Designing a minibinder against a GerMN domain

The starting design is a 69-residue helical minibinder that rests mainly on the strands of its target, a GerMN domain-containing protein from Acetomicrobium flavidum.

Target sequence: MSTQVESTQVVPVSNMRYINEVKVFLPEGGSLSVAGYKLVPGVMEENISATLEQWISLMASKGLVDGNSRVLHVFRNGEMLYLDMNASFYSSLQKLDKDRASLFMTALLRTVIENFDPIKEVKFLTEGKDATMTTPVDLTVSWRLAPKS

Starting binder: MTKEEKILAILEELAKIATKSAQRFFEENKDKIAKFFAENSDKYGLKDKNGNYLTLSQIIIIFIKGESQ

Predicted starting complex, target first:
Amino acid sequence: MSTQVESTQVVPVSNMRYINEVKVFLPEGGSLSVAGYKLVPGVMEENISATLEQWISLMASKGLVDGNSRVLHVFRNGEMLYLDMNASFYSSLQKLDKDRASLFMTALLRTVIENFDPIKEVKFLTEGKDATMTTPVDLTVSWRLAPKS
Amino acid sequence: MTKEEKILAILEELAKIATKSAQRFFEENKDKIAKFFAENSDKYGLKDKNGNYLTLSQIIIIFIKGESQ
Repeated sequence: MSTQVESTQVVPVSNMRYINEVKVFLPEGGSLSVAGYKLVPGVMEENISATLEQWISLMASKGLVDGNSRVLHVFRNGEMLYLDMNASFYSSLQKLDKDRASLFMTALLRTVIENFDPIKEVKFLTEGKDATMTTPVDLTVSWRLAPKS
Repeated sequence: MTKEEKILAILEELAKIATKSAQRFFEENKDKIAKFFAENSDKYGLKDKNGNYLTLSQIIIIFIKGESQ
């Protein structure tokens, strides 16, 4: 794959797209696969929203979320990201068994935390209110990636 | 002006420089947010401890957390 600046191609500065690649993590046979995604950079919250919309699109192609699933709002305060998703997203997650739901959460958290410093923790909202789901995974609490050791 | 109306006016000014998510949430919920801060003015304000206005995202987070209690 060539960079946006190919060896023979020149893009005028006024038309230059500033491309940022992010890693999108997806469930695959009990583990995670990774795919690249190129986005048009904006402010961090917009980059997160766009990345998660791509992640949702790929998850929908795997049958793991309903195609009507959407990111509604993204709010950041320091290392905490508040992620507001629509009801379709959570209904889809609720249908998974515990192991599938855990992998789903890990994929999502890696997609956010590994791409968007300084975010370390995610709190889920359902249509502008605190999430209430407790099974198959507990969304009433915030989520971090497990420590490496 | 009522306390609620004063708060709403401040929130509208903060929205001008807010993120797109904060702006959309505010437009969807602005009367509820203003009412929440008016009714809870003894507990919550729109400024940090240094006297600077909070961002609209921070204000929304306070509102969401306060509504769930």

Every structure and every judgment about binding here comes from a computed prediction, not a measurement.

Binder helices 2 and 3 meet over target F75, surrounding its ring with S21, F25, S57, I60 and I61. On helix 2, S21 and R24 hydrogen-bond to the target backbone, E28 hydrogen-bonds to target H73, and K20 forms a salt bridge with target E46. On helix 3, Q58 and S68 hydrogen-bond to target N77 and D130, while I64 lies against target L125 and K129. Each variant mutates the working design, meaning the best binder so far, and is compared with it.

1. A22V and F25L alter helix 2, where A22 grazes target F75 and F25 lies against target H73 and F75. Predicted affinity is far lower, and no reliable pose emerges. Valine may crowd the site, or leucine may fail to replace the flat ring.

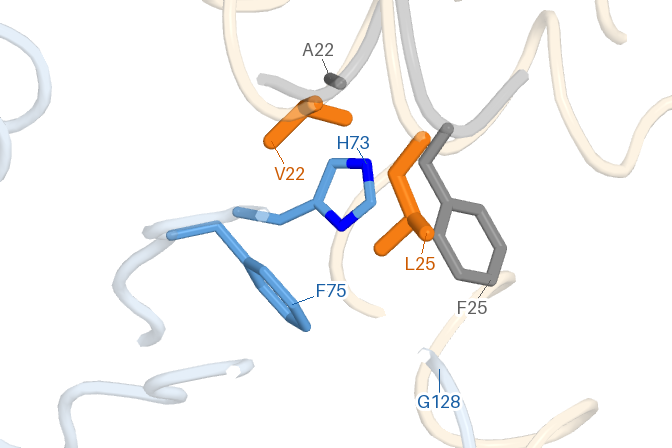
F25L and A22V near target H73, F75 and G128, with old side chains gray, new ones orange and target residues blue. Throughout, dashed lines are the polar contacts of just the one model drawn; the text goes by what most predictions agree on, which may be fewer bonds.

2. F25V replaces the same ring, and S68P replaces the serine bonded to target D130. The variant ranks far worse and cannot be placed with confidence. Valine offers less surface, while proline lacks a hydroxyl and disturbs helices, so either could be responsible.

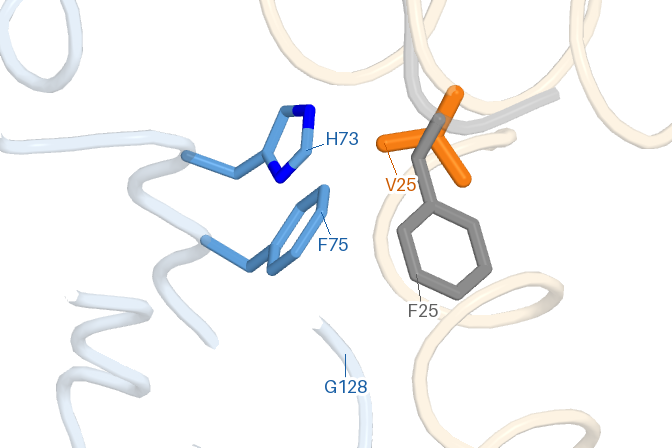
F25V beside target H73, F75 and G128.

3. K20F changes the lysine paired with target E46, and I60M changes a contact with target F75. Predicted binding is greatly reduced, leaving the pose uncertain. Phenylalanine cannot form a salt bridge, and flexible methionine may fit less snugly than isoleucine.

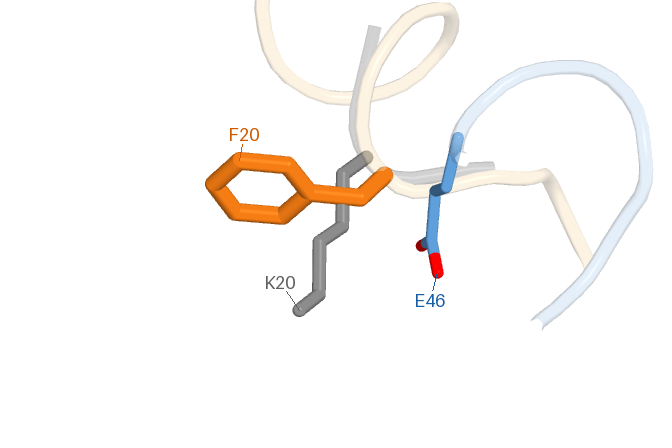
K20F beside target E46.

4. I10T in helix 1 and N52E in a loop change residues with no steady target contact. This variant ranks better, and both mutations enter the working design. Neither new residue engages the target, while binder S21 and I64 lose their packing on target F75 and K129, respectively. The contacts do not explain the gain.

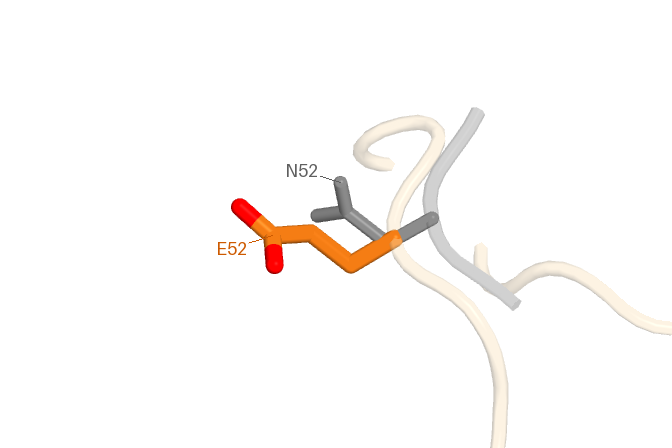
N52E, with no target residue close enough to draw.

5. E28A shortens a glutamate that now only brushes target H73, and I61Q replaces the isoleucine against target F75 and Y82. The result is a much poorer predicted binder with no dependable pose. A polar amide plausibly suits that aromatic patch badly, though E28A may contribute.

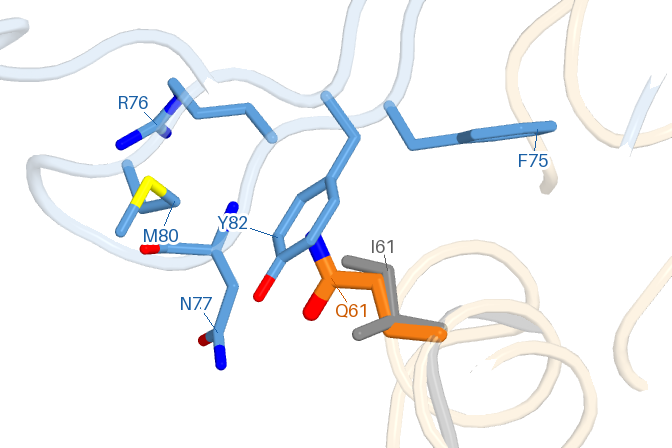
I61Q overlaid on the working design's pose, near target F75, N77 and Y82.

6. S21A and I61A trim both interface helices. Binder S21 touches target H73 and V74 and hydrogen-bonds to the latter's backbone, while I61 covers target F75 and Y82. Predicted affinity falls sharply, and the placement is unclear. Losing the hydroxyl, the hydrophobic bulk or both could account for this.

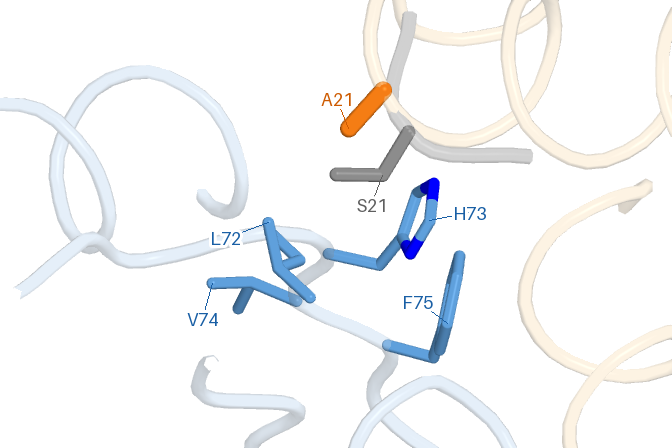
S21A beside target L72, H73, V74 and F75.

7. S21L and Q58T replace the residues that hydrogen-bond to target V74 and N77. The pair ranks far worse. L21 touches target E45 and V74 without the backbone bond, T58 makes no lasting contact, and binder T19 leaves target E45. The new packing apparently cannot make up for the lost hydrogen bonds.

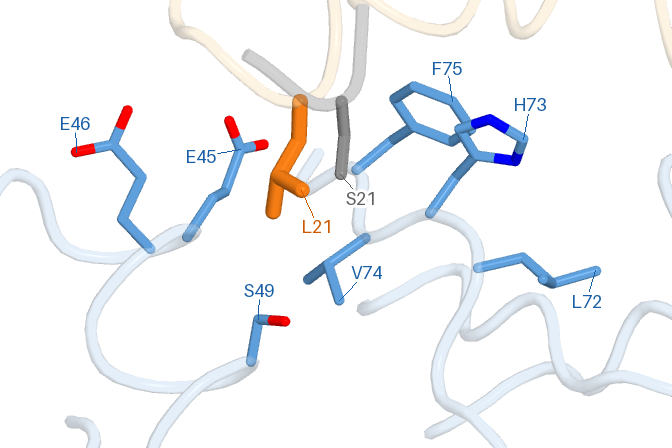
S21L among target E45, E46, H73, V74 and F75.

8. S21Y and R24N change the residues bonded to the target backbone at V74 and L72. Predicted binding is much reduced, with no trustworthy pose. Tyrosine is probably too large for serine's place against the strand, although its effect is not separated from that of R24N.

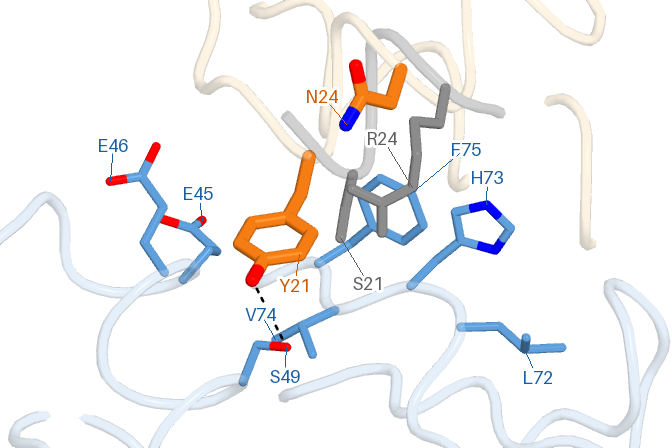
S21Y and R24N near target E45, E46 and L72 through F75.

9. Q23R changes a residue without a regular target partner, and S68Q lengthens the one bonded to target D130. Predicted affinity is lower. R23 likewise finds no partner, and Q68 touches target D130 without a hydrogen bond. The shorter serine may position its donor better, though the added charge could also matter.

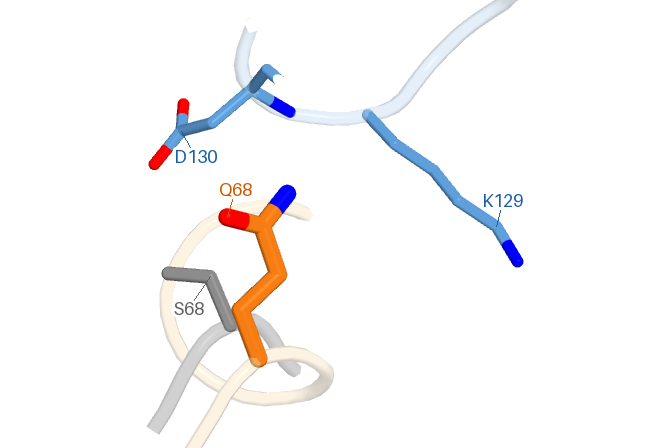
S68Q beside target K129 and D130.

10. S21A removes the hydroxyl next to target V74, this time alongside I60L at target F75. The variant is a far poorer predicted binder, and its pose is unresolved. A second loss involving S21A suggests the hydroxyl matters, but leucine's different branching may also disturb the fit.

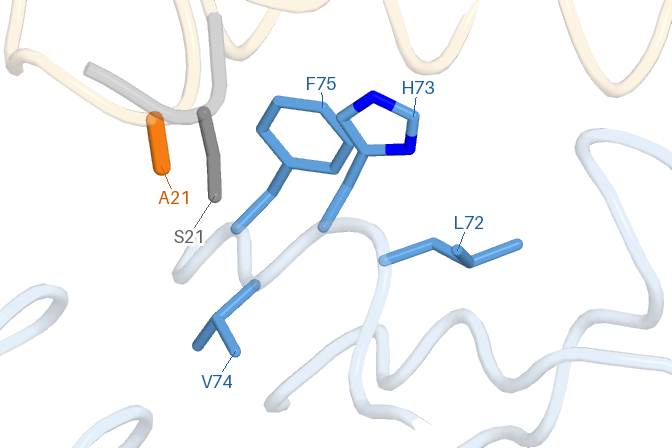
S21A next to target L72 through F75.

11. F25L replaces the ring against target H73 and F75, while Q58H replaces the amide bonded to target N77. This combination ranks far worse and yields no convincing pose. Every replacement of F25 has accompanied a large loss, consistent with a need for its ring, though none was made alone.

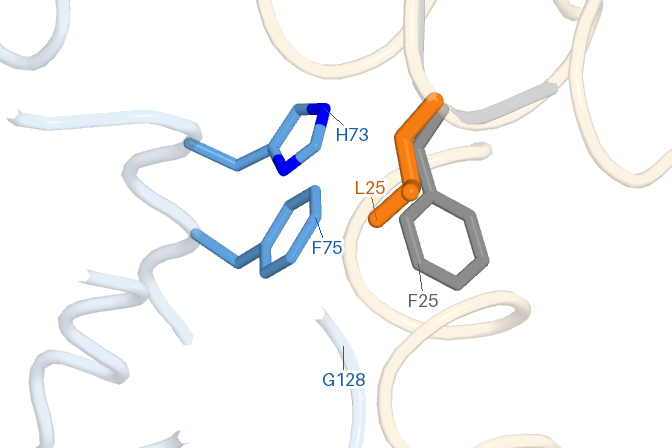
F25L overlaid on the working design's pose, near target H73, F75 and G128.

12. S57L and I61K alter two contacts with target F75, with I61 also reaching target Y82. Predicted binding drops steeply, and the new contacts cannot be read reliably. Leucine may overfill serine's space, and burying lysine's charge is likely costly.

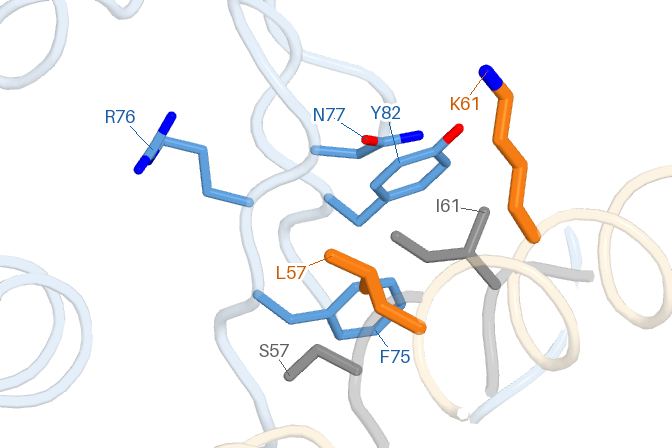
I61K and S57L near target F75, R76, N77 and Y82.

13. E28R and K65R change residues that only skim target H73 and Y82, respectively. Predicted affinity is much lower, with no settled pose. Such light contacts do not explain so large a loss, though charge reversal or arginine's bulk might.

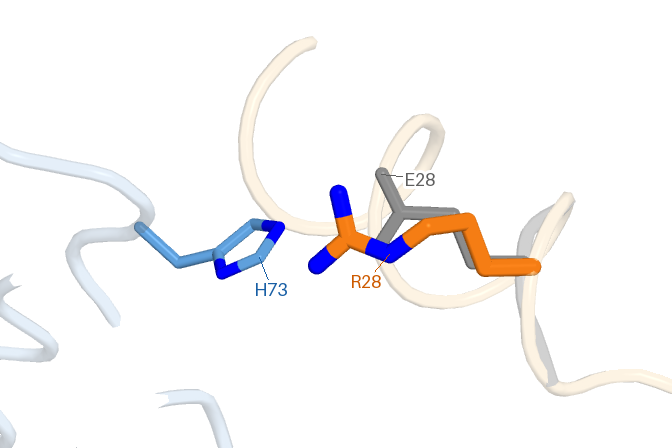
E28R overlaid on the working design's pose, beside target H73.

14. A22L alone enlarges the alanine that grazes target F75. It ranks far worse, and no arrangement is predicted confidently. This position probably has room only for a small side chain, which would also fit the variant containing A22V.

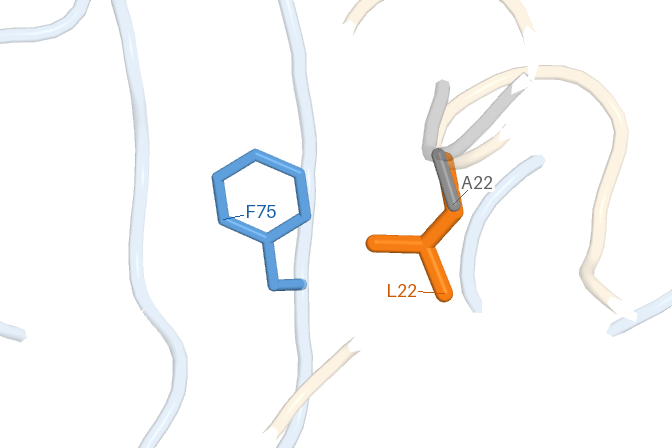
A22L beside target F75.

15. R24E reverses the charge of the residue bonded to the backbone of target L72. Predicted binding is improved, and the mutation joins the working design. E24 only brushes target L72 and H73, while binder S21 regains its packing on target F75. The arginine's bond appears dispensable, and helix 2 may sit better with glutamate here.

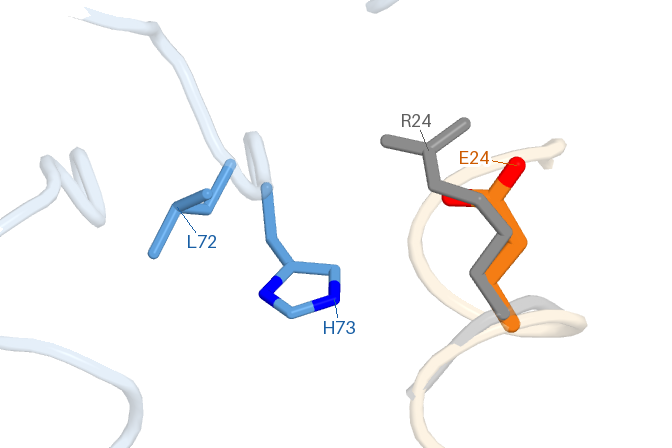
R24E beside target L72 and H73.

16. I64M replaces the isoleucine resting on target L125. It gives a much poorer predicted binder. M64 keeps that contact and also reaches target F75, so contacts alone do not explain the loss. Isoleucine's compact, branched shape may matter more than extra reach.

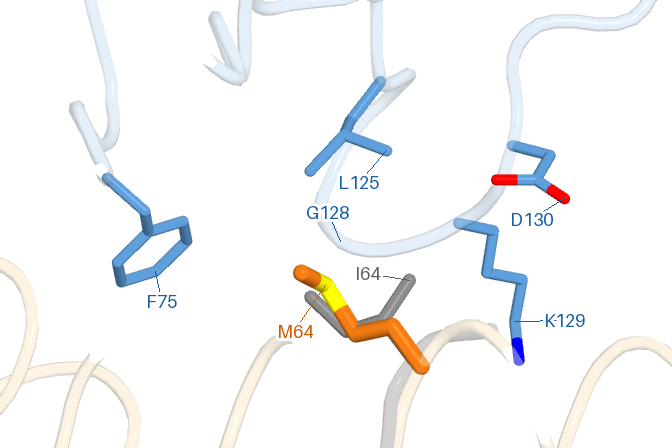
I64M near target F75, L125 and K129.

17. I61R and I64T replace the isoleucines covering target F75, Y82 and L125. Predicted affinity is far lower, and the binder has no well-defined placement. Charged and polar groups probably match this hydrophobic surface poorly, in line with the earlier losses whenever I61 gave up its nonpolar bulk.

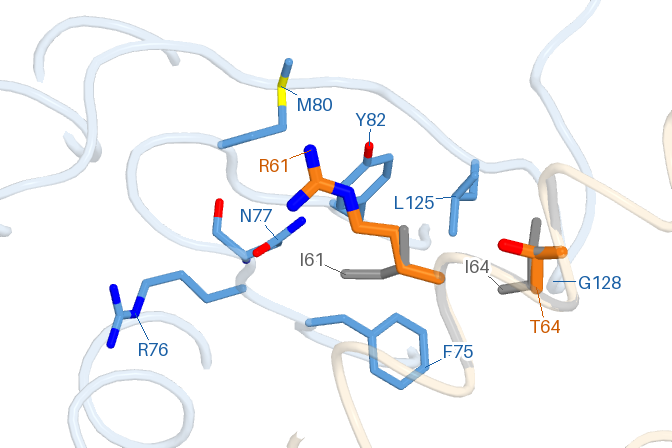
I61R and I64T overlaid on the working design's pose, near target F75, Y82 and L125.

18. S57N enlarges the serine touching target F75. The variant ranks far worse. N57 keeps that contact and adds hydrogen bonds to target E45 and the backbone of target R76, so the contacts offer no clear cause. As with S57L, a larger side chain may strain the close approach of helix 3.

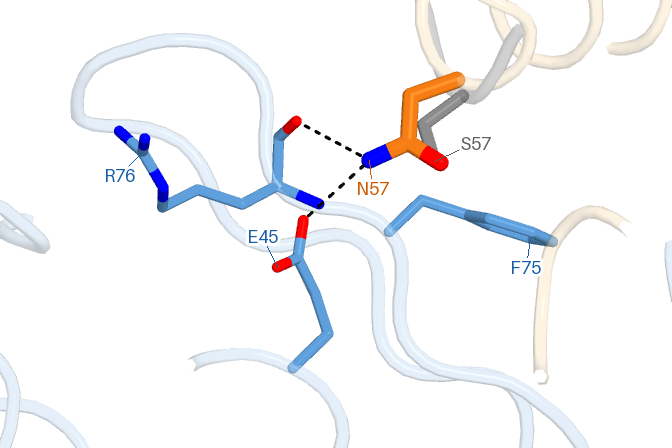
S57N near target E45, F75 and R76.

The best design carries I10T, R24E and N52E. It ranks far better than the start, and its interface is predicted with confidence.

Final binder: MTKEEKILATLEELAKIATKSAQEFFEENKDKIAKFFAENSDKYGLKDKNGEYLTLSQIIIIFIKGESQ

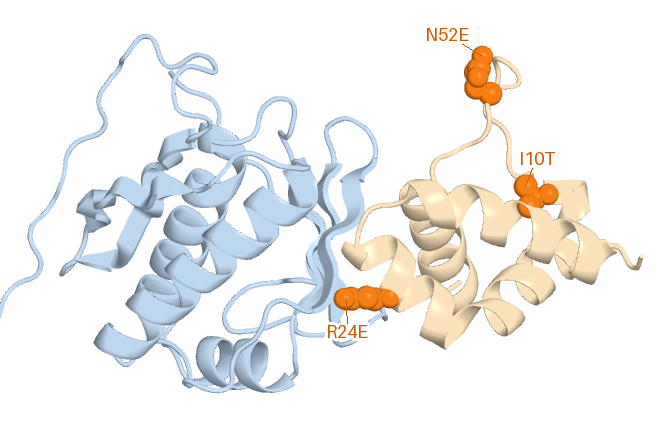
The final complex, with the target pale blue, the binder pale orange and side chains that differ from the start as orange spheres.

The predictions favor a close fit around target F75. On the binder, this means an aromatic F25 and branched hydrophobic I60, I61 and I64, with the last two reaching target Y82 and L125. Beside them, S21, A22 and S57 are best kept small. Hydrogen bonds from binder S21, Q58 and S68 to the target's V74 backbone, N77 and D130 frame this core, while binder T19 and K20 rest on target E45 and E46. At binder position 24, glutamate is favored over arginine.

The predictions disfavor enlarging the small residues, reshaping the isoleucines, putting charge or polarity on the hydrophobic patch and giving up the framing hydrogen bonds. Single mutations support the preferences at binder positions 22, 24, 57 and 64, whereas the rest are inferred from paired changes. Added contacts alone are no guarantee of higher predicted affinity.